# Designing a minibinder against a secreted glycoprotein from Halobacteria

A phenylalanine stands out from an open β-strand edge of the target, a secreted glycoprotein from Halobacteria. The starting 69-residue minibinder pairs its first strand with that edge and lays its second helix alongside, surrounding the aromatic ring.

Target sequence, possibly one domain of the protein: MIRRKFLAISGLFLSSGCLPELEDSKDSEFLISNKRDSELDVSIRLKGGERGFAVEGFMLDSGETGQFAAGFVGVAKNMTVVAKILSPQEATYQQKEIPVGIPEYDIRIQPNSISVVWVAH

Starting binder: RQWRVIVYVKGNRGSRRRLREIIEQIRRENPDLDDFLRRLLRDLIDMLDEDDDYDDDGDYSADIEIEEV

All structures and outcomes here reflect a model's prediction of the interface, and none comes from an experiment. Each trial makes substitutions in the template, meaning the best design so far, and is compared with it.

## Trial 1

Binder Leu44, on the second helix, rests against target Phe53. Glu67 and Glu68, on the binder's second strand, only graze target Arg4. What does p.Leu44Asn/p.Glu67Leu/p.Glu68Lys do?

Result: Predicted affinity is lower, and the template stays. The binder no longer has a reliable placement. A polar amide is probably a poor replacement for leucine against an aromatic ring, although the glutamate substitutions may contribute.

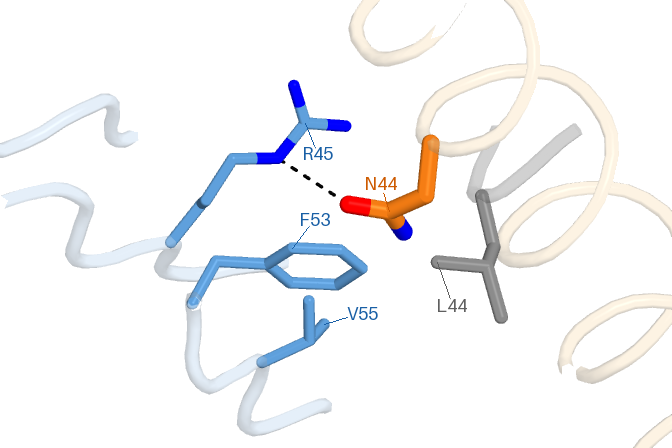
Binder p.Leu44Asn near target Arg45, Phe53 and Val55, with the old side chain gray, the new one orange and target residues blue. Here and below, any dashes link polar atoms that lie close in one sampled model; the text follows the consensus of the predictions, so the two can differ.

## Trial 2

On the binder's first strand, Arg4 forms a salt bridge with target Glu56, and Ile6 brushes target Phe53 and Ala54. Binder Glu68 lightly touches the target's own Arg4. How does p.Arg4Ser/p.Ile6Leu/p.Glu68Lys fare?

Result: The combination is expected to reduce affinity and is dropped. Its position on the target is uncertain. Serine lacks the charge and reach to pair with Glu56 as arginine does, a plausible cause that this trial cannot isolate.

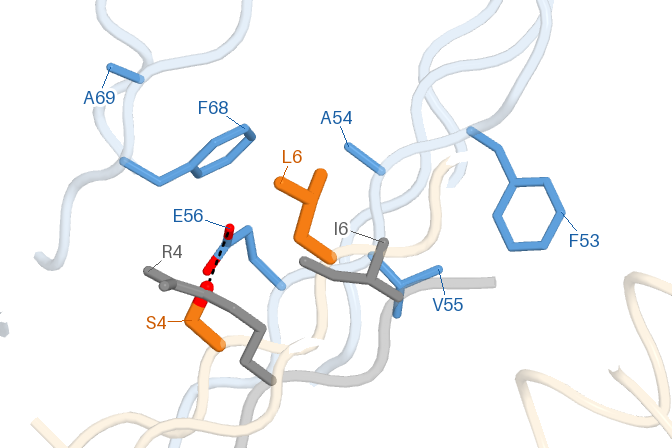
Binder p.Arg4Ser/p.Ile6Leu near target Phe53, Ala54, Val55 and Glu56.

## Trial 3

Binder Asn30 lies in a loop without lasting target contact, while Met47, on the second helix, lies against target Arg45 and Phe53. What follows from p.Asn30Tyr/p.Met47Leu?

Result: The template is kept, because predicted affinity is lower. No dependable binding mode emerges. Shorter, branched leucine may fit between Arg45 and Phe53 less well than flexible methionine, or the tyrosine may disturb the binder's loop.

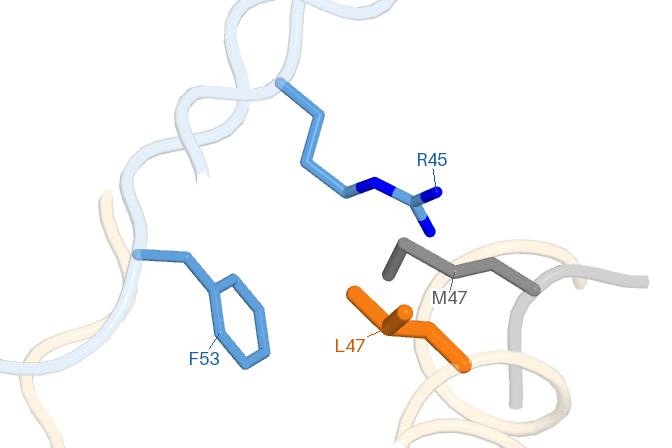
Binder p.Met47Leu beside target Arg45 and Phe53.

## Trial 4

Asp52, in the loop after the binder's second helix, makes no persistent contact with the target. What is the effect of p.Asp52Glu?

Result: Predicted affinity is essentially unchanged, so the template remains. The binder shifts, but Glu52 finds no regular partner either. Keeping the same charge away from the interface apparently matters little.

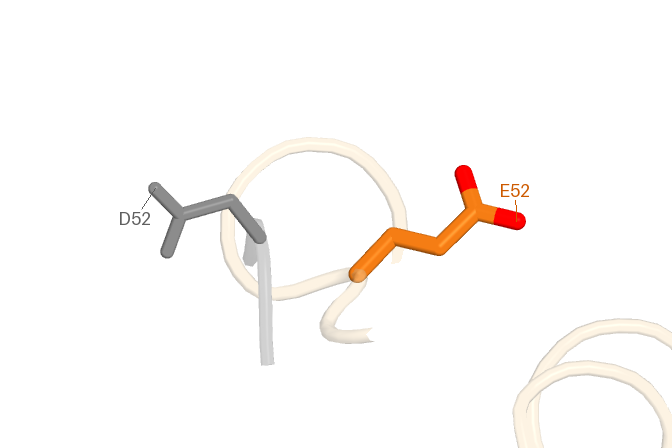
Binder p.Asp52Glu, with the old binder overlaid on the new pose and no target residue near enough to draw.

## Trial 5

Binder Phe36, on the second helix, covers target Asp41, Gly57, Phe58 and Met59. Binder Asp51, in a loop, forms a salt bridge with target Lys47, and Glu29, on the first helix, has no regular target partner. What happens with p.Glu29Asp/p.Phe36Trp/p.Asp51Gln?

Result: These substitutions are expected to reduce affinity and are discarded. The model cannot place the binder with confidence. Tryptophan may crowd the patch, and neutral glutamine cannot keep the salt bridge, so either could be responsible.

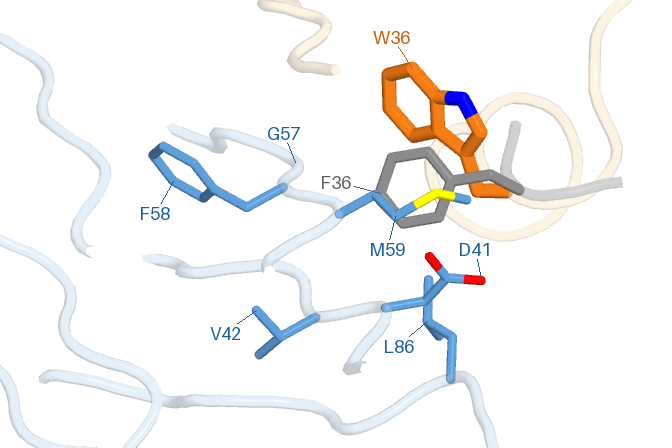
Binder p.Phe36Trp near target Asp41, Gly57, Phe58 and Met59.

## Trial 6

Binder Gln2, on the first strand, hydrogen-bonds to target Glu56 and leans on Phe58. Binder Phe36 occupies the patch of target Asp41, Gly57, Phe58 and Met59. How does p.Gln2His/p.Phe36Leu compare?

Result: Predicted affinity is higher, and both substitutions enter the template. His2 keeps glutamine's contacts and also rests against Glu56, while Leu36 touches the same patch as phenylalanine.

The binder shifts. Its Asp43 gives up a hydrogen bond to target Ser43 and a salt bridge to Arg45 but nestles against Lys84, and its Leu48 leaves Phe53. A smaller residue at 36 may seat the helix better, though histidine could equally deserve the credit.

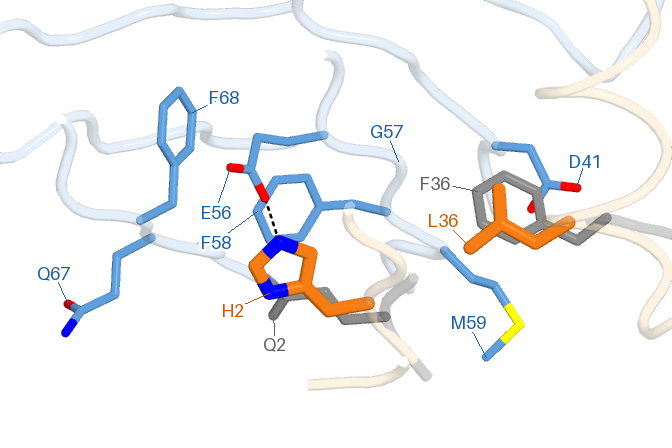
Binder p.Gln2His/p.Phe36Leu near target Asp41, Glu56, Gly57, Phe58 and Met59.

## Trial 7

Binder Arg1 begins the strand pairing with a backbone hydrogen bond to target Met59. Binder Asp43, on the second helix, forms a salt bridge with target Lys84 and touches Leu86. What does p.Arg1Ser/p.Asp43Glu bring?

Result: Predicted affinity is much lower, and neither substitution is kept. The modelled placement becomes unreliable. Glutamate preserves the charge but may overreach a snug position beside Lys84. Removing arginine may also unsettle the strand's end.

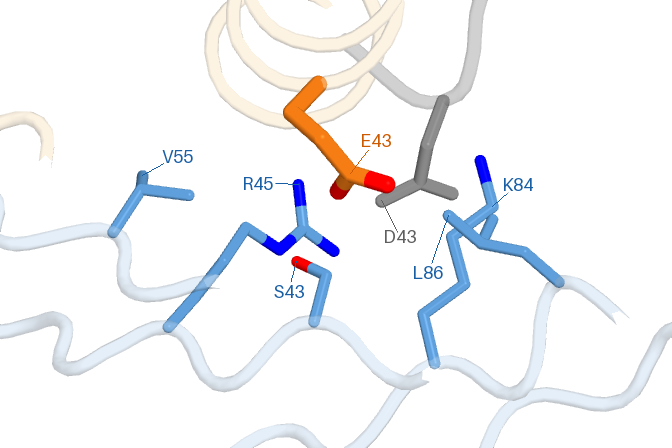
Binder p.Asp43Glu near target Ser43, Arg45, Lys84 and Leu86.

## Trial 8

Binder Leu36 sits against target Asp41, Gly57, Phe58 and Met59. What does p.Leu36Met do on its own?

Result: It is expected to reduce affinity, so leucine stays. Methionine reaches the same residues, leaving no lost contact to explain the difference. Compact, branched leucine may fit more closely and give up less flexibility on binding.

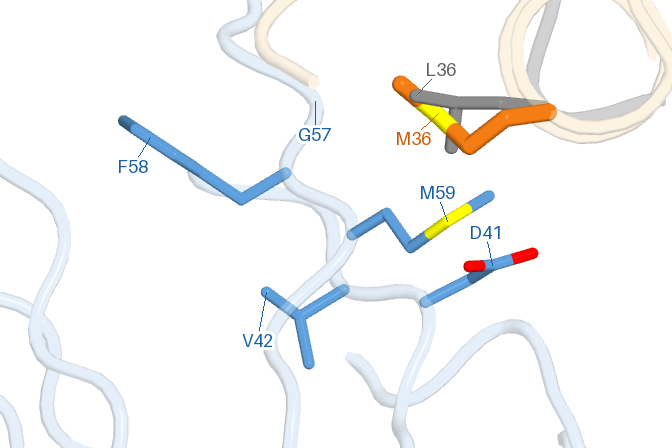
Binder p.Leu36Met beside target Asp41, Gly57, Phe58 and Met59.

## Trial 9

Binder Ile6 skims target Phe53 and Ala54 from the paired strand, and Leu36 covers the patch around target Gly57. How does p.Ile6Gly/p.Leu36Ala turn out?

Result: Predicted affinity is far lower, and the template stands. The binder has no convincing position on the target. Alanine probably leaves the patch underfilled, while glycine tends to destabilize β-strands. Their effects cannot be separated here.

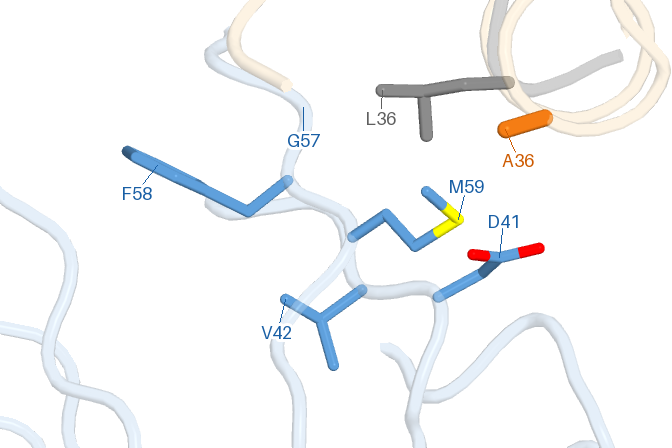
Binder p.Leu36Ala near target Asp41, Gly57, Phe58 and Met59.

## Trial 10

Binder Leu40, on the second helix, contacts target Ser43, Val55 and Gly57. Binder Asp63, on the second strand, just reaches target Ala8 and Phe13. What comes of p.Leu40Met/p.Asp63Thr?

Result: The pair is expected to enhance affinity and is carried forward. Met40 keeps Val55 and Gly57 but leaves Ser43, and Thr63 grazes only Ala8. The contacts do not explain the gain. Methionine may adapt better to this surface, or threonine, which favors strands, may steady the binder.

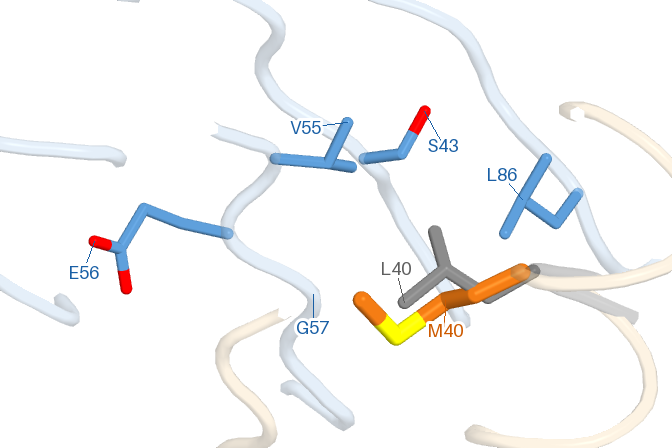
Binder p.Leu40Met near target Ser43, Val55, Gly57 and Leu86.

## Trial 11

Binder Val5, midway along the paired strand, makes a backbone hydrogen bond with target Val55. What is the effect of p.Val5Ile?

Result: Predicted affinity is higher, and Ile5 joins the template. The backbone bond persists, while binder Leu36 loses touch with target Met59. Isoleucine retains the β-branching that suits a strand, and its extra carbon may improve packing, although no new target contact shows this.

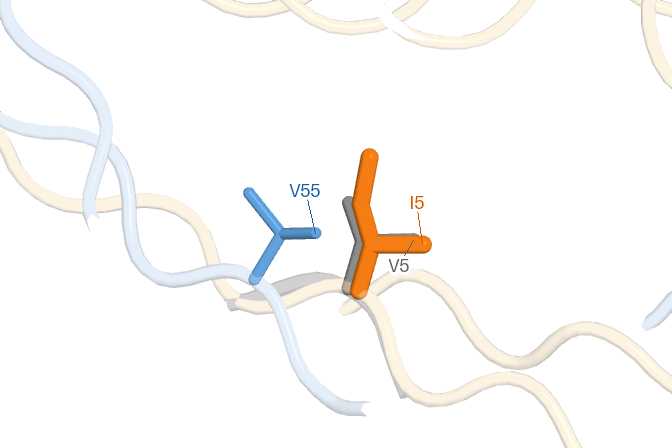
Binder p.Val5Ile opposite target Val55.

## Trial 12

Binder Leu44 presses against the ring of target Phe53. How does p.Leu44Phe fare?

Result: The substitution is expected to reduce affinity and is set aside. Phe44 still meets Phe53, and binder Leu36 regains target Met59. However, binder Val9 no longer rests on target Arg51, nor Asp43 on Lys84. The larger ring may nudge its neighbors out of place. With trial 1, this suggests a preference for a medium-sized hydrophobic residue.

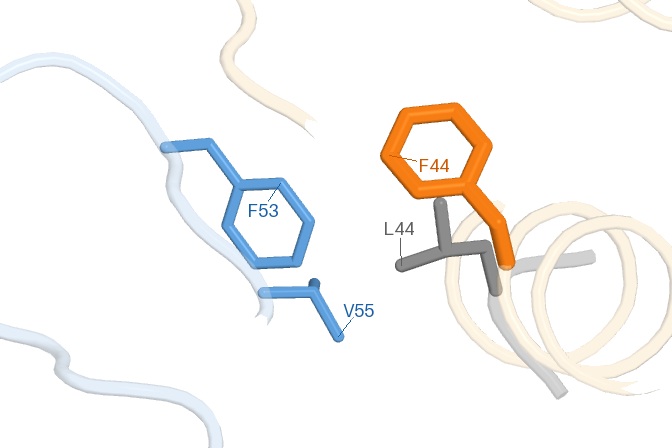
Binder p.Leu44Phe beside target Phe53 and Val55.

## Trial 13

Binder Arg39, on the second helix, forms a salt bridge with target Asp41 and lies along Leu86 and Ser87. Binder Ile64, on the second strand, makes a backbone hydrogen bond with target Ala8. What follows from p.Arg39Lys/p.Ile64Gln?

Result: Predicted affinity is much lower, leaving the template as it was. Lys39 keeps arginine's partners, but Gln64 loses hold of the target. Binder Val9 stops leaning on target Arg51, while binder Ile22 and Leu36 pick up target Ile9 and Met59, respectively. Glutamine may weaken the second strand, or lysine may replace arginine's broad, flat tip poorly.

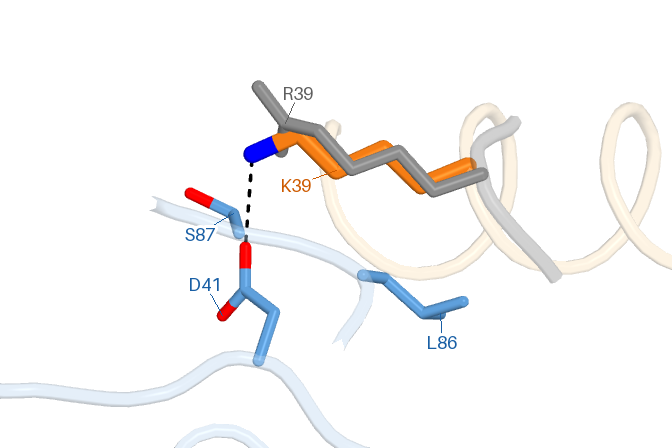
Binder p.Arg39Lys beside target Asp41, Leu86 and Ser87.

## Trial 14

Binder Arg1 both rests against target Met59 and hydrogen-bonds to it through the backbone. What does p.Arg1Ser do alone?

Result: Serine is expected to reduce affinity, so arginine is retained. The backbone bond survives, but the packing on Met59 goes. At the strand's other end, binder Val9 loses both its backbone bond and its packing with target Arg51. Arginine's long side chain may help seat the whole strand. The larger drop in trial 7 hints that Glu43 added a cost, though the templates differ.

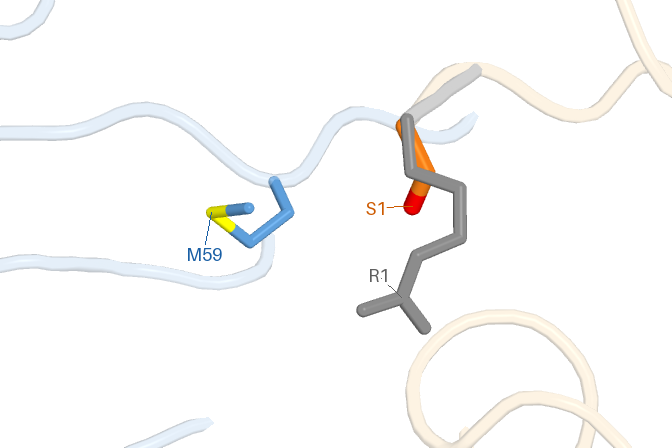
Binder p.Arg1Ser beside target Met59.

## Trial 15

In this template, binder Val9 leans on target Arg51 and bonds to its backbone. Binder Ile22, on the first helix, touches target Ser10, and Met40 contacts target Val55, Gly57 and Leu86. How does p.Val9Leu/p.Ile22Arg/p.Met40Ile compare?

Result: Predicted affinity is higher, and all three substitutions are adopted. Leu9 keeps only the backbone bond, Arg22 has no lasting target contact, and Ile40 retains only Leu86. The binder shifts, and its Ile6 settles against target Ala54. Since the substituted residues touch less than before, the gain may come from better overall seating, with no one substitution identifiable as the cause.

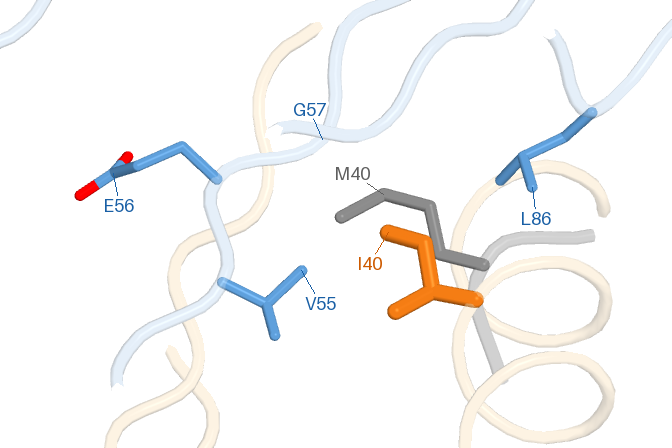
Binder p.Met40Ile near target Val55, Gly57 and Leu86.

## Trial 16

Binder Arg39 pairs its charge with target Asp41 while lying against Leu86 and Ser87. What happens with p.Arg39Ser?

Result: This substitution is expected to reduce affinity sharply and is not kept. Ser39 touches only Leu86, and the salt bridge disappears. As the binder shifts, its Ile40 gains target Gly57, but Ile6 leaves Ala54 and Leu19 leaves Phe53. Arginine's charge and reach probably anchor the helix.

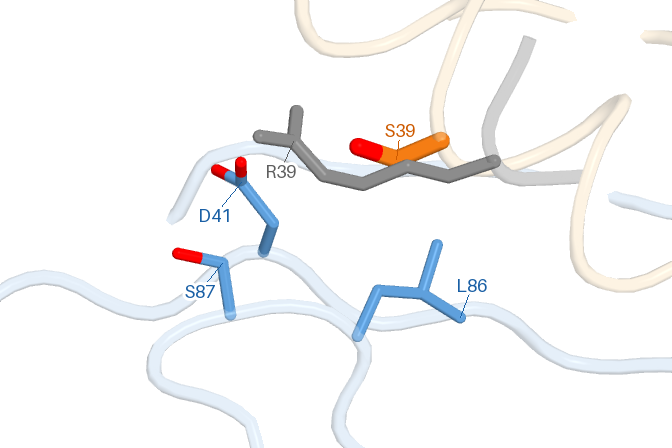
Binder p.Arg39Ser near target Asp41, Leu86 and Ser87.

## The resulting design

The best design comes from trial 15 and differs from the start by p.Gln2His/p.Val5Ile/p.Val9Leu/p.Ile22Arg/p.Phe36Leu/p.Leu40Ile/p.Asp63Thr. Its predicted affinity is much higher than that of the starting binder, and its interface is modelled with confidence.

Final binder: RHWRIIVYLKGNRGSRRRLRERIEQIRRENPDLDDLLRRILRDLIDMLDEDDDYDDDGDYSATIEIEEV

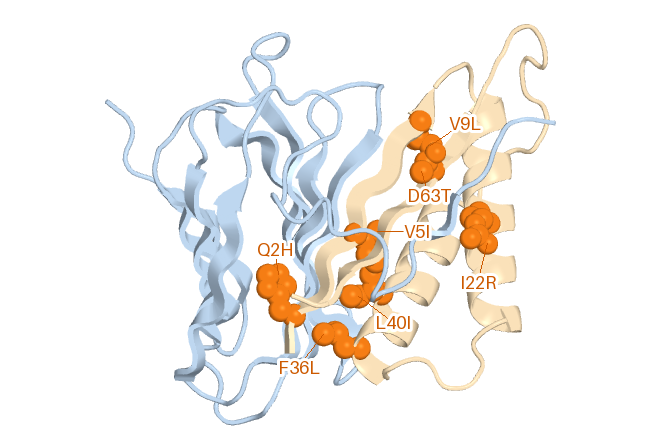
The whole final complex, with the target pale blue, the binder pale orange and side chains that differ from the start as orange spheres.

## What this target wants from a binder

The predictions favor a continuous edge strand, with binder positions 1, 3, 5, 7 and 9 bonding to the backbone of target Met59, Gly57, Val55, Phe53 and Arg51. Along it, arginine is preferred to serine at 1 and isoleucine to valine at 5. Binder His2 and Arg4 supply a hydrogen bond and a positive charge to target Glu56.

Target Phe53 is best served by an aliphatic surround of binder Val7, Leu19, Leu44 and Met47. On the second helix, leucine is the favored choice at 36, and 40 accepts methionine or isoleucine. Binder Arg39 against target Asp41 has the clearest support among the charge pairs, and the short acid Asp43 complements target Lys84.

The predictions argue against serine at 39, phenylalanine at 44 and methionine at 36. With less certainty, because other substitutions accompanied them, they also disfavor serine at 4, glycine at 6, alanine or tryptophan at 36, lysine at 39, glutamate at 43, asparagine at 44, leucine at 47 and glutamine at 64.